Scientist: The site is on a CBS-domain-containing membrane protein from Dethiosulfovibrionaceae, and it mixes exposed strand backbone, greasy side chains and charges of both signs. How does a 70-residue minibinder cover the greasy parts while satisfying the polar ones?

The target sequence is MTIIMTAGDLMKRDLSAVLETDTVADALRVLHSHRLSGVPVVDAYWRLVGFFSEADALELALPTTAQILQQESFLFDEEKLLSAQFARIYSQPVSKYMQRPPLSVHPSAHILSVAQLMLDKKLYRIAVTDRDVLVGVLDQSDFCEYLLAQVGPS

The starting binder is GAEEAERLIRRIFDLDEEELRRARRAIREVAEEDPGASEAEIVRRAALRMHRVRLKSDEAFRLFRELAQQ

Predicted structure:
């Protein structure tokens, strides 16, 4: 029987990350290829410097309310406006658009404290860092798996 | 060198056959771009090129942390 008390006990050893100088396109490919809602952004020494999510990408690609209101025939021009937005950001470094500072927890953090933090900050995925180095990730689903294990086999 | 970097990356990460081929390719690319790179530098950069890696064990986690700080 495995006792799970800390983030380090629960976290996935599956590290998905992009370098801060990778493009927004690179980050989107990683999110898509690995079916992730968000990806840690790291420096050359694997130190966590940011976080980039599908929500971040969508916000950058979509026209603002002001842009939409300026377009009387928005439906006819939507494809061009969306393409222009992607062209402006797609090749830019992800560090320009990532969330900063990234929220992370230490591997020794108690799992209940981490869960409460994720709920309070509305985070579906959180990085685990030790001395700033990315060493793991936790998803809300990891906590659901833990909770299910507490009730035992039926 | 490249041989030492491969041994280190295999010690740290759990790699299937396809992932190992990608790791070897990434190691070669890093070594060619920076012939003076240490094996730690090669492993760090190769793992970043893969964008997704899996730590083998808790021991590998400690080794990876130390490698990242070099």
């Amino acid at each position: 029987m495995t006792i799970i008390m800390t983030a380090g006990d629960l976290m996935k050893r599956d590290l998905s990350a992009v370098l801060e100088t990778d493009t927004v396109a690179d980050a989107l490919r990683v999110l898509h290829s690995h079916r992730l809602s968000g990806v840690p952004v790291v420096d050359a020494y694997w130190r966590l410097v940011g976080f980039f999510s599908e929500a971040d990408a969508l916000e950058l690609a979509l026209p603002t309310t002001a842009q939409i209101l300026q377009q009387e025939s928005f439906l006819f021009d939507e494809e061009k406006l969306l393409s222009a937005q992607f062209a402006r950001i797609y090749s830019q470094p992800v560090s320009k658009y990532m969330q900063r500072p990234p929220l992370s927890v230490h591997p020794s953090a108690h799992i209940l404290s981490v869960a409460q933090l994720m709920l309070d900050k509305k985070l579906y995925r959180i990085a685990v860092t030790d001395r700033d180095v990315l060493v793991g990730v936790l998803d809300q689903s990891d906590f659901c798996e833990y909770l299910l294990a507490q009730v035992g086999p039926s | 060198g490249a041989e030492e970097a491969e041994r280190l990356i295999r010690r740290i990460f759990d790699l299937d056959e396809e992932e190992l081929r990608r790791a070897r390719r990434a190691i070669r690319e890093v070594a060619e771009e920076d012939p003076g790179a240490s094996e730690a530098e090669i492993v760090r950069r190769a793992a970043l090129r893969m964008h997704r890696v899996r730590l083998k064990s808790d021991e590998a986690f400690r080794l990876f942390r130390e490698l990242a700080q070099q």

Colleague: All the structures and outcomes here come from a prediction model, so real binding may differ. The binder lays a short strand against the target's R13 to A17 stretch, with helix 3 near target W46 and helix 4 over target V133 and V135. Each step is compared with the parent sequence, the best design up to that point.

Scientist: Take H51I, V53M, R65N and A68M together. Binder H51 and V53 pair with the target's backbone, H51 also hydrogen-bonds to target D22, R65 forms a salt bridge with target D130, and A68 touches target V133.

Colleague: Computed binding goes down sharply, and the binder cannot be placed reliably. No single mutation can be blamed.

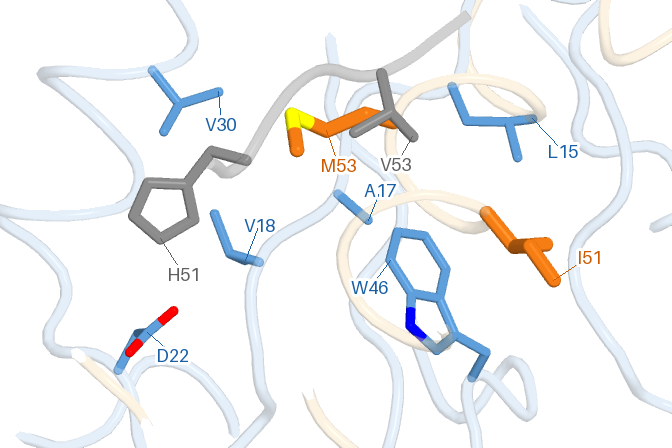
H51I and V53M overlaid on the earlier pose near target L15, A17 and D22, with old side chains gray, new ones orange and target residues blue. Dashes in these pictures mark polar contacts in a single prediction; the discussion ignores those that don't recur across predictions.

Scientist: What about R65V alone? Besides bridging to target D130, that helix 4 arginine sits close to target R131.

Colleague: It ranks better and becomes the parent sequence. V65 packs against target D130 and V133, and binder F64 now reaches V133 too. Nonpolar packing and relief from a neighboring positive charge probably outweigh the lost salt bridge.

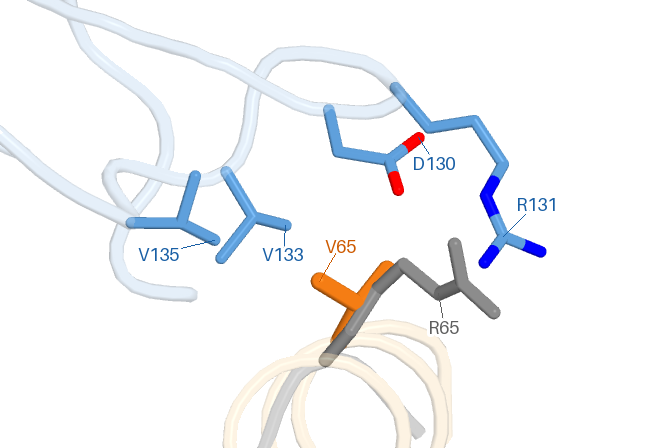
R65V beside target D130, R131 and V133.

Scientist: Now A47T, H51R, L55F and Q69R. On the target, A47 touches W46; H51 contacts A17, V18, D22 and V30; L55 lies against R13, L15 and V135; and Q69 grazes R131 and V133.

Colleague: Predicted affinity increases, and all four carry forward. R51 forms a salt bridge with target D22, while T47 and F55 keep similar packing. R69 leans on target R131, which gains a salt bridge to binder E66. The new charge pairs may help, but the credit belongs to the group.

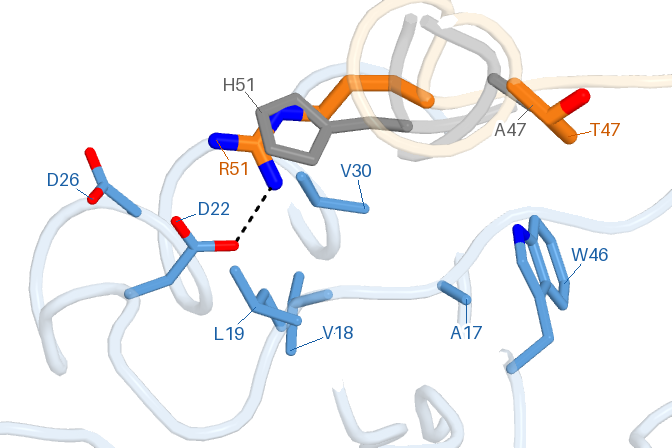
H51R and A47T with target A17, D22 and W46.

Scientist: And F55K? That loop phenylalanine covers target L15 and V135, and its backbone bonds to target R13.

Colleague: Computed binding drops steeply, with no dependable pose. Lysine would bring a charge onto a greasy patch beside an arginine, a likely mismatch.

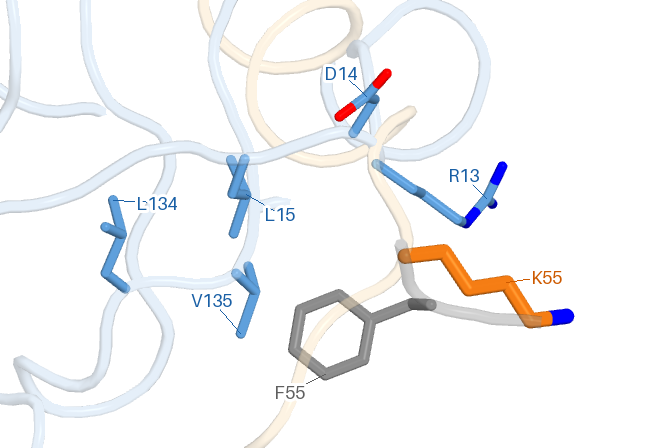
F55K overlaid on the earlier pose near target R13, L15 and V135.

Scientist: How does A68D fare? The helix 4 alanine rests on target V133.

Colleague: It ranks far worse. D68 leaves V133 and only brushes target Y45, and binder R69 stops packing on target R131. A carboxylate presumably costs too much to bury against valine.

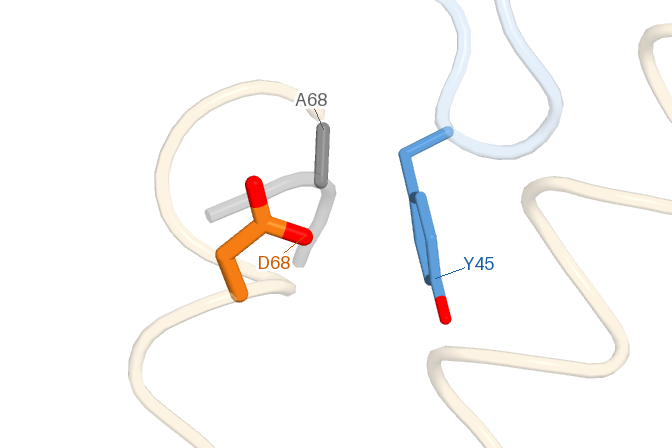
A68D near target Y45, with the old binder overlaid on the new pose.

Scientist: On the binder's strand, R54 lies against target D14. What does R54Y do?

Colleague: Predicted affinity decreases greatly, and no trustworthy placement emerges. Losing a positive charge beside that aspartate is a plausible cause.

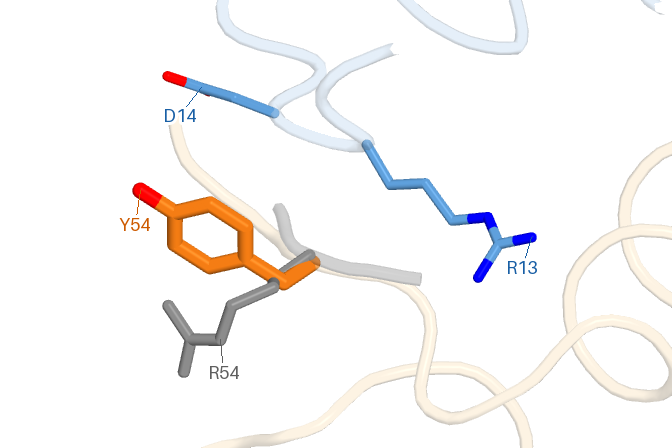
R54Y beside target R13 and D14.

Scientist: Consider F61R in helix 4, where the ring packs on target M11, P107 and V135.

Colleague: Computed binding goes up substantially, giving a new parent sequence. R61 still covers M11 and V135 but leaves P107. Binder R44 regains contact with target W46 and binder L48 reaches target A17, although binder D58 loses its salt bridge to target R13. Perhaps a flexible chain lets the binder settle better than a rigid ring does.

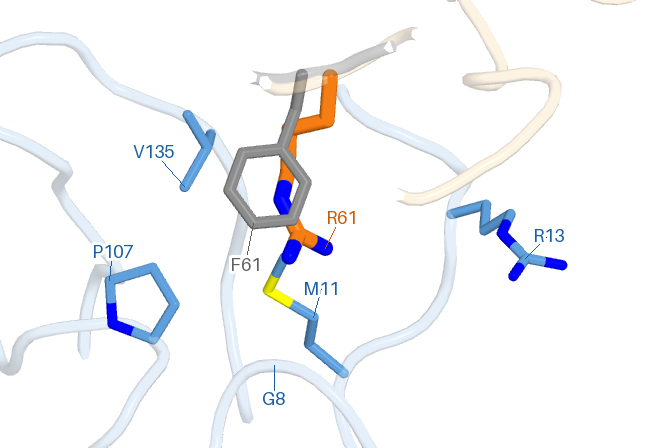
F61R among target M11, P107 and V135.

Scientist: E66K reverses the helix 4 charge that pairs with target R131. What happens?

Colleague: It ranks about the same, so E66 stays. K66 finds no lasting partner, which suggests that the salt bridge contributes little.

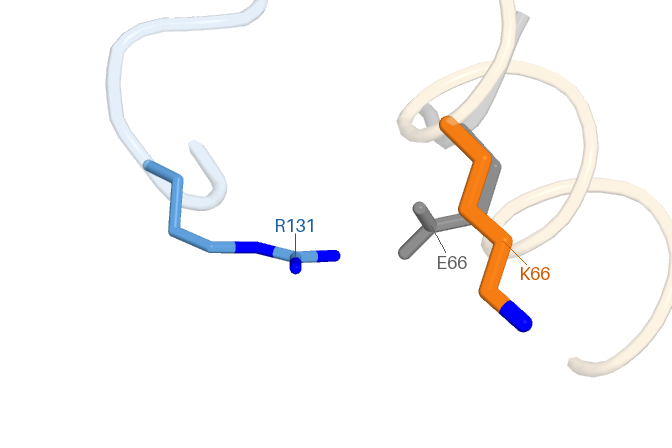
E66K near target R131.

Scientist: What about R44E in helix 3? The arginine packs on target Y45 and W46 and hydrogen-bonds to W46 through the backbone.

Colleague: Predicted affinity decreases. E44 preserves those contacts, but binder V53 slips off target L15 and binder R69 off target V133. The local contacts don't explain the loss.

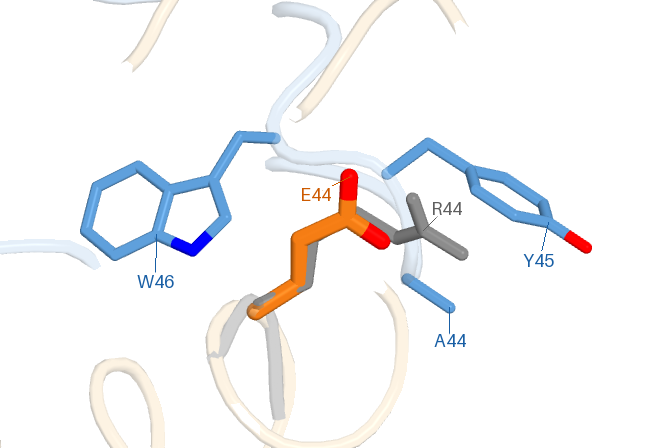
R44E against target Y45 and W46.

Scientist: Try R52Y, V53I, S57D and R69E. R52 bridges to target D14 and touches target H34, V53 pairs with target L15, S57 skims target R13, and R69 lies on target R131 and V133.

Colleague: The combination ranks worse. Y52 hydrogen-bonds to D14, I53 adds contact with target W46, D57 has no steady partner, and E69 bridges to R131. Those gains may not repay the lost D14 salt bridge and the reduced packing by binder R44, though the effects can't be separated.

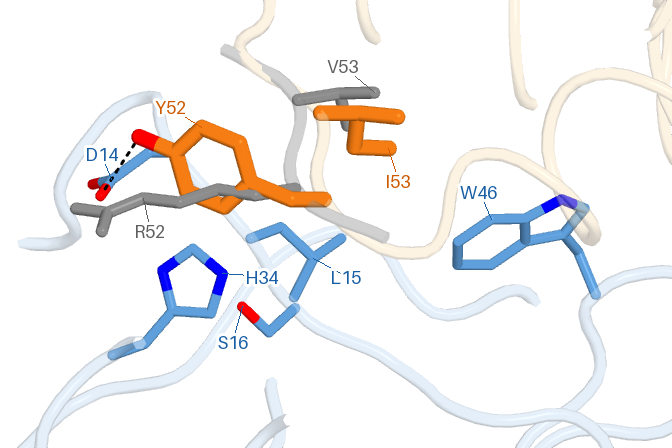
R52Y and V53I with target D14, L15, H34 and W46.

Scientist: R44F swaps the arginine lying on target Y45 and W46 for a ring. What follows?

Colleague: Computed binding goes down. F44 keeps both contacts and binder E41 reaches Y45, yet binder R69 again loses target V133. Touching these aromatics is apparently not enough.

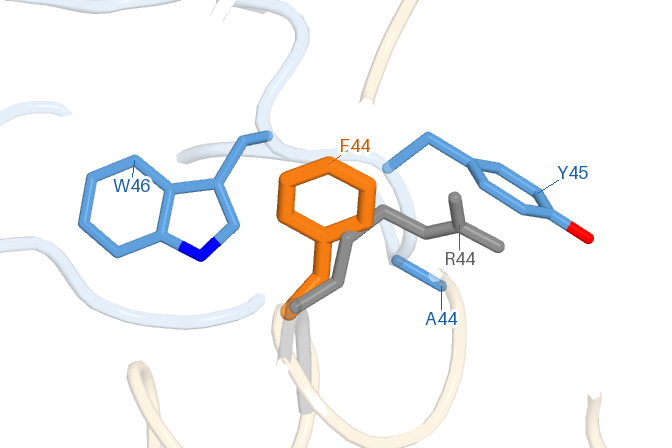
F44 and the original R44 beside target Y45 and W46.

Scientist: Next come R11L, V53L, F55L and A68R. Binder R11 has no regular target contact, V53 packs on target L15, F55 on target L15 and V135, and A68 on target V133.

Colleague: Together they rank much worse. Binder L11 stays clear of the target and L55 keeps its patch, but L53 moves from L15 to target W46, which R68 also touches. Binder R44 loses its hold on W46, so crowding there is one possible explanation.

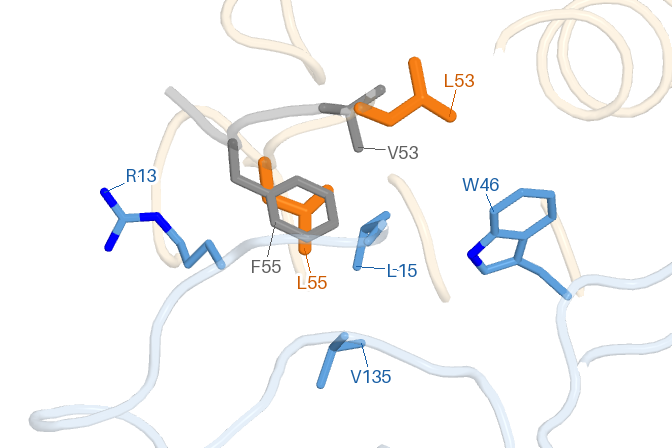
F55L and V53L near target L15, W46 and V135.

Scientist: How about R51E, R52V, R54E and K56I? R51 bridges to target D22, R52 and R54 to target D14, and K56 just reaches target R13.

Colleague: There is a large decrease in predicted affinity. The pose shifts, and binder V53 and F55 lose their backbone pairing. E54 bridges to target R13 and E51 touches target H34, while V52 and I56 hold nothing. Stripping the arginines that face these aspartates probably unseats the strand.

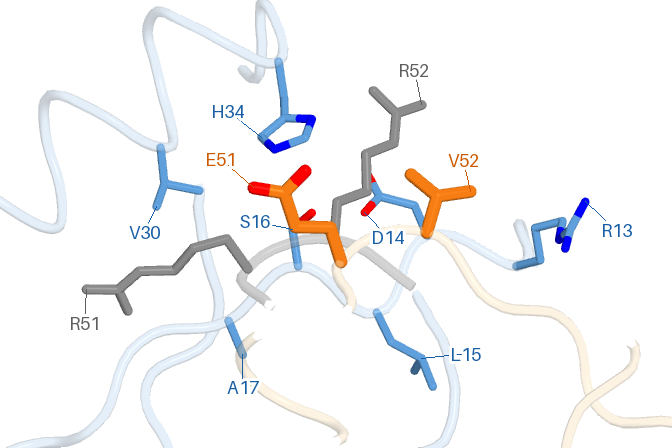
R51E and R52V near target D14, S16 and H34.

Scientist: E4R changes a helix 1 residue with no stable target contact. Does it matter?

Colleague: Computed binding is essentially unchanged, and the parent sequence stands. R4 also stays off the target, so its charge seems to matter little.

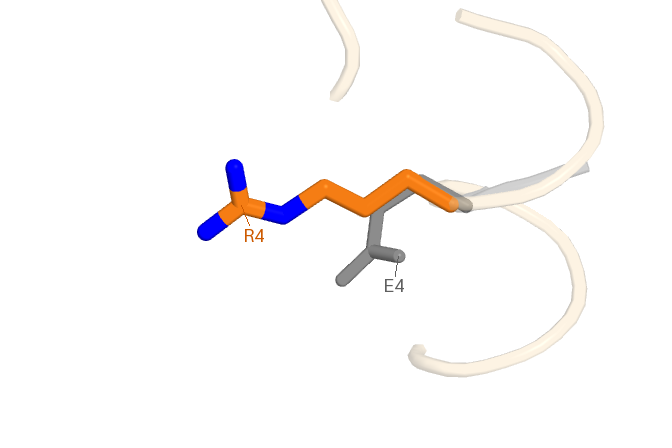
E4R, with no target residue close enough to be drawn.

Scientist: Take L48F, R52L, K56Y and R69F. On the target, L48 nestles among A17, V18, L19, V42 and W46; R52 bridges to D14; K56 skirts R13; and R69 touches R131 and V133.

Colleague: This step ranks far worse. F48 loses V42, L52 merely packs on D14, Y56 has no steady contact, and F69 keeps only R131. Binder R51 also loses target D22. The broken salt bridges are suspects, as is the bulkier ring at 48.

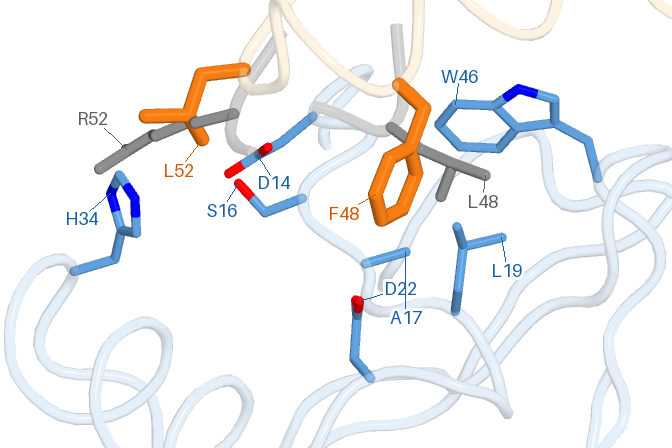
L48F and R52L with target D14, A17, L19 and W46.

Scientist: And R61M, where the arginine lies across target M11 and V135?

Colleague: Predicted affinity holds about level, so R61 remains. Methionine covers the same residues, suggesting that the earlier gain came from a long, flexible chain replacing the ring, rather than from charge.

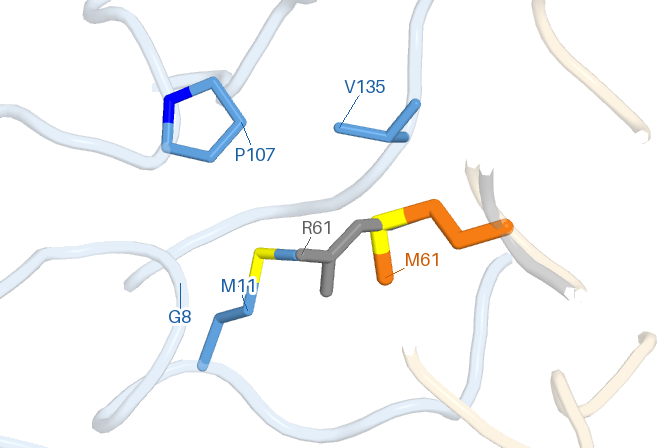
R61M beside target M11 and V135.

Scientist: What does R44H do to the arginine's contacts with target Y45 and W46?

Colleague: Computed binding goes down markedly. H44 holds W46 but loses Y45, perhaps for lack of reach, and packing on target L15 and V133 also thins.

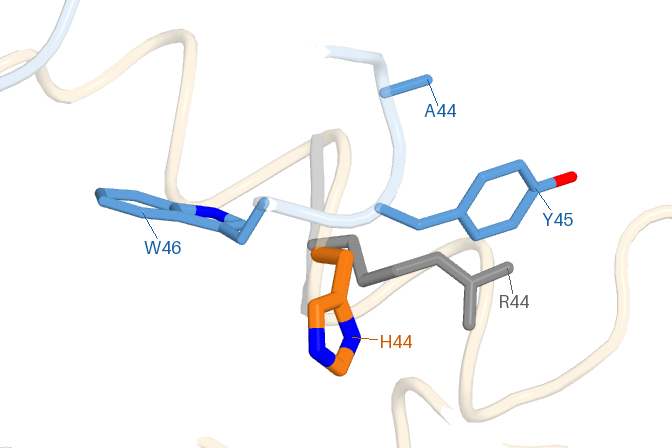
R44H near target Y45 and W46.

Scientist: R44Y sets a larger, polar ring against the same target pair. How does it rank?

Colleague: Far worse. Y44 touches both but loses the backbone hydrogen bond to W46, and binder A68 and R69 leave target V133. Every replacement at 44 loosens helix 4 there, hinting that arginine helps seat the whole binder.

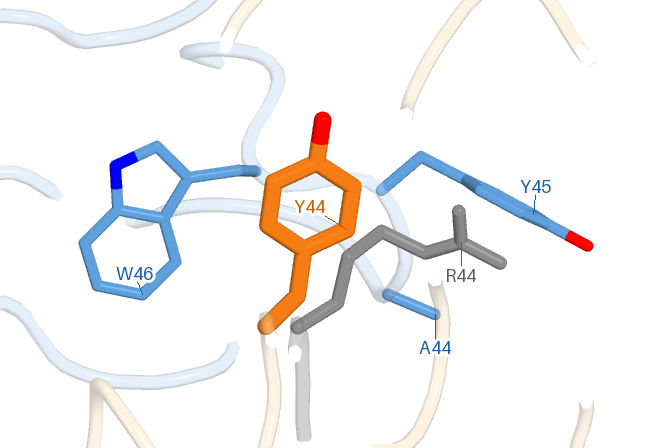
R44Y alongside target Y45 and W46.

Scientist: And Q70P? The binder's terminal glutamine only grazes target Y45.

Colleague: Predicted affinity decreases, although P70 now packs on Y45. The contacts offer no explanation.

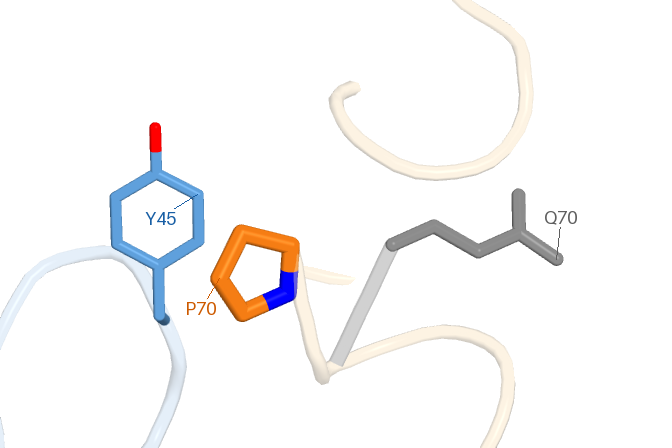
Q70P next to target Y45.

Scientist: Which design comes out best?

Colleague: The one carrying A47T, H51R, L55F, F61R, R65V and Q69R. It ranks far better than the start, with a confidently predicted interface.

Its sequence is GAEEAERLIRRIFDLDEEELRRARRAIREVAEEDPGASEAEIVRRATLRMRRVRFKSDEARRLFVELARQ

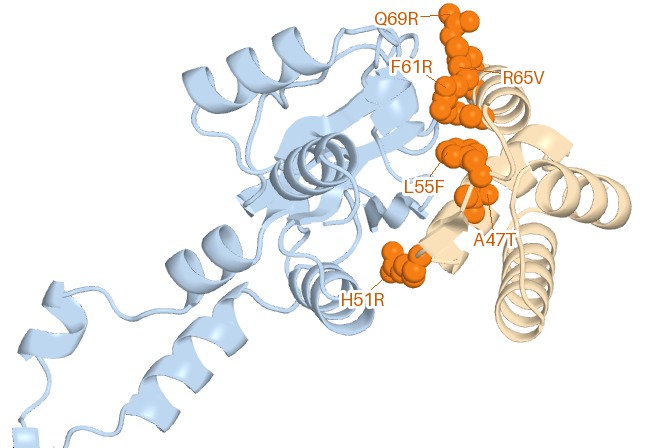
The final complex, with the target pale blue, the binder pale orange and side chains that differ from the start as orange spheres.

Scientist: So what does this target want from a binder?

Colleague: The predictions favor a strand that pairs through V53 and F55 with the backbone of target L15 and R13, flanked by arginines at 51, 52 and 54 facing target D22 and D14. Of those, only 54 is changed in isolation. They favor nonpolar cover from binder L48 near target V42 and W46, F55 over target L15 and V135, and F64, V65 and A68 around target V133. Binder position 61 suits a flexible arginine or methionine, and 44 prefers arginine to every alternative tried. Charge at 4 and 66 matters little. The predictions argue against lysine at 55, aspartate at 68, proline at 70, rings at 44, 54 or 61, and stripping the strand's positive charges.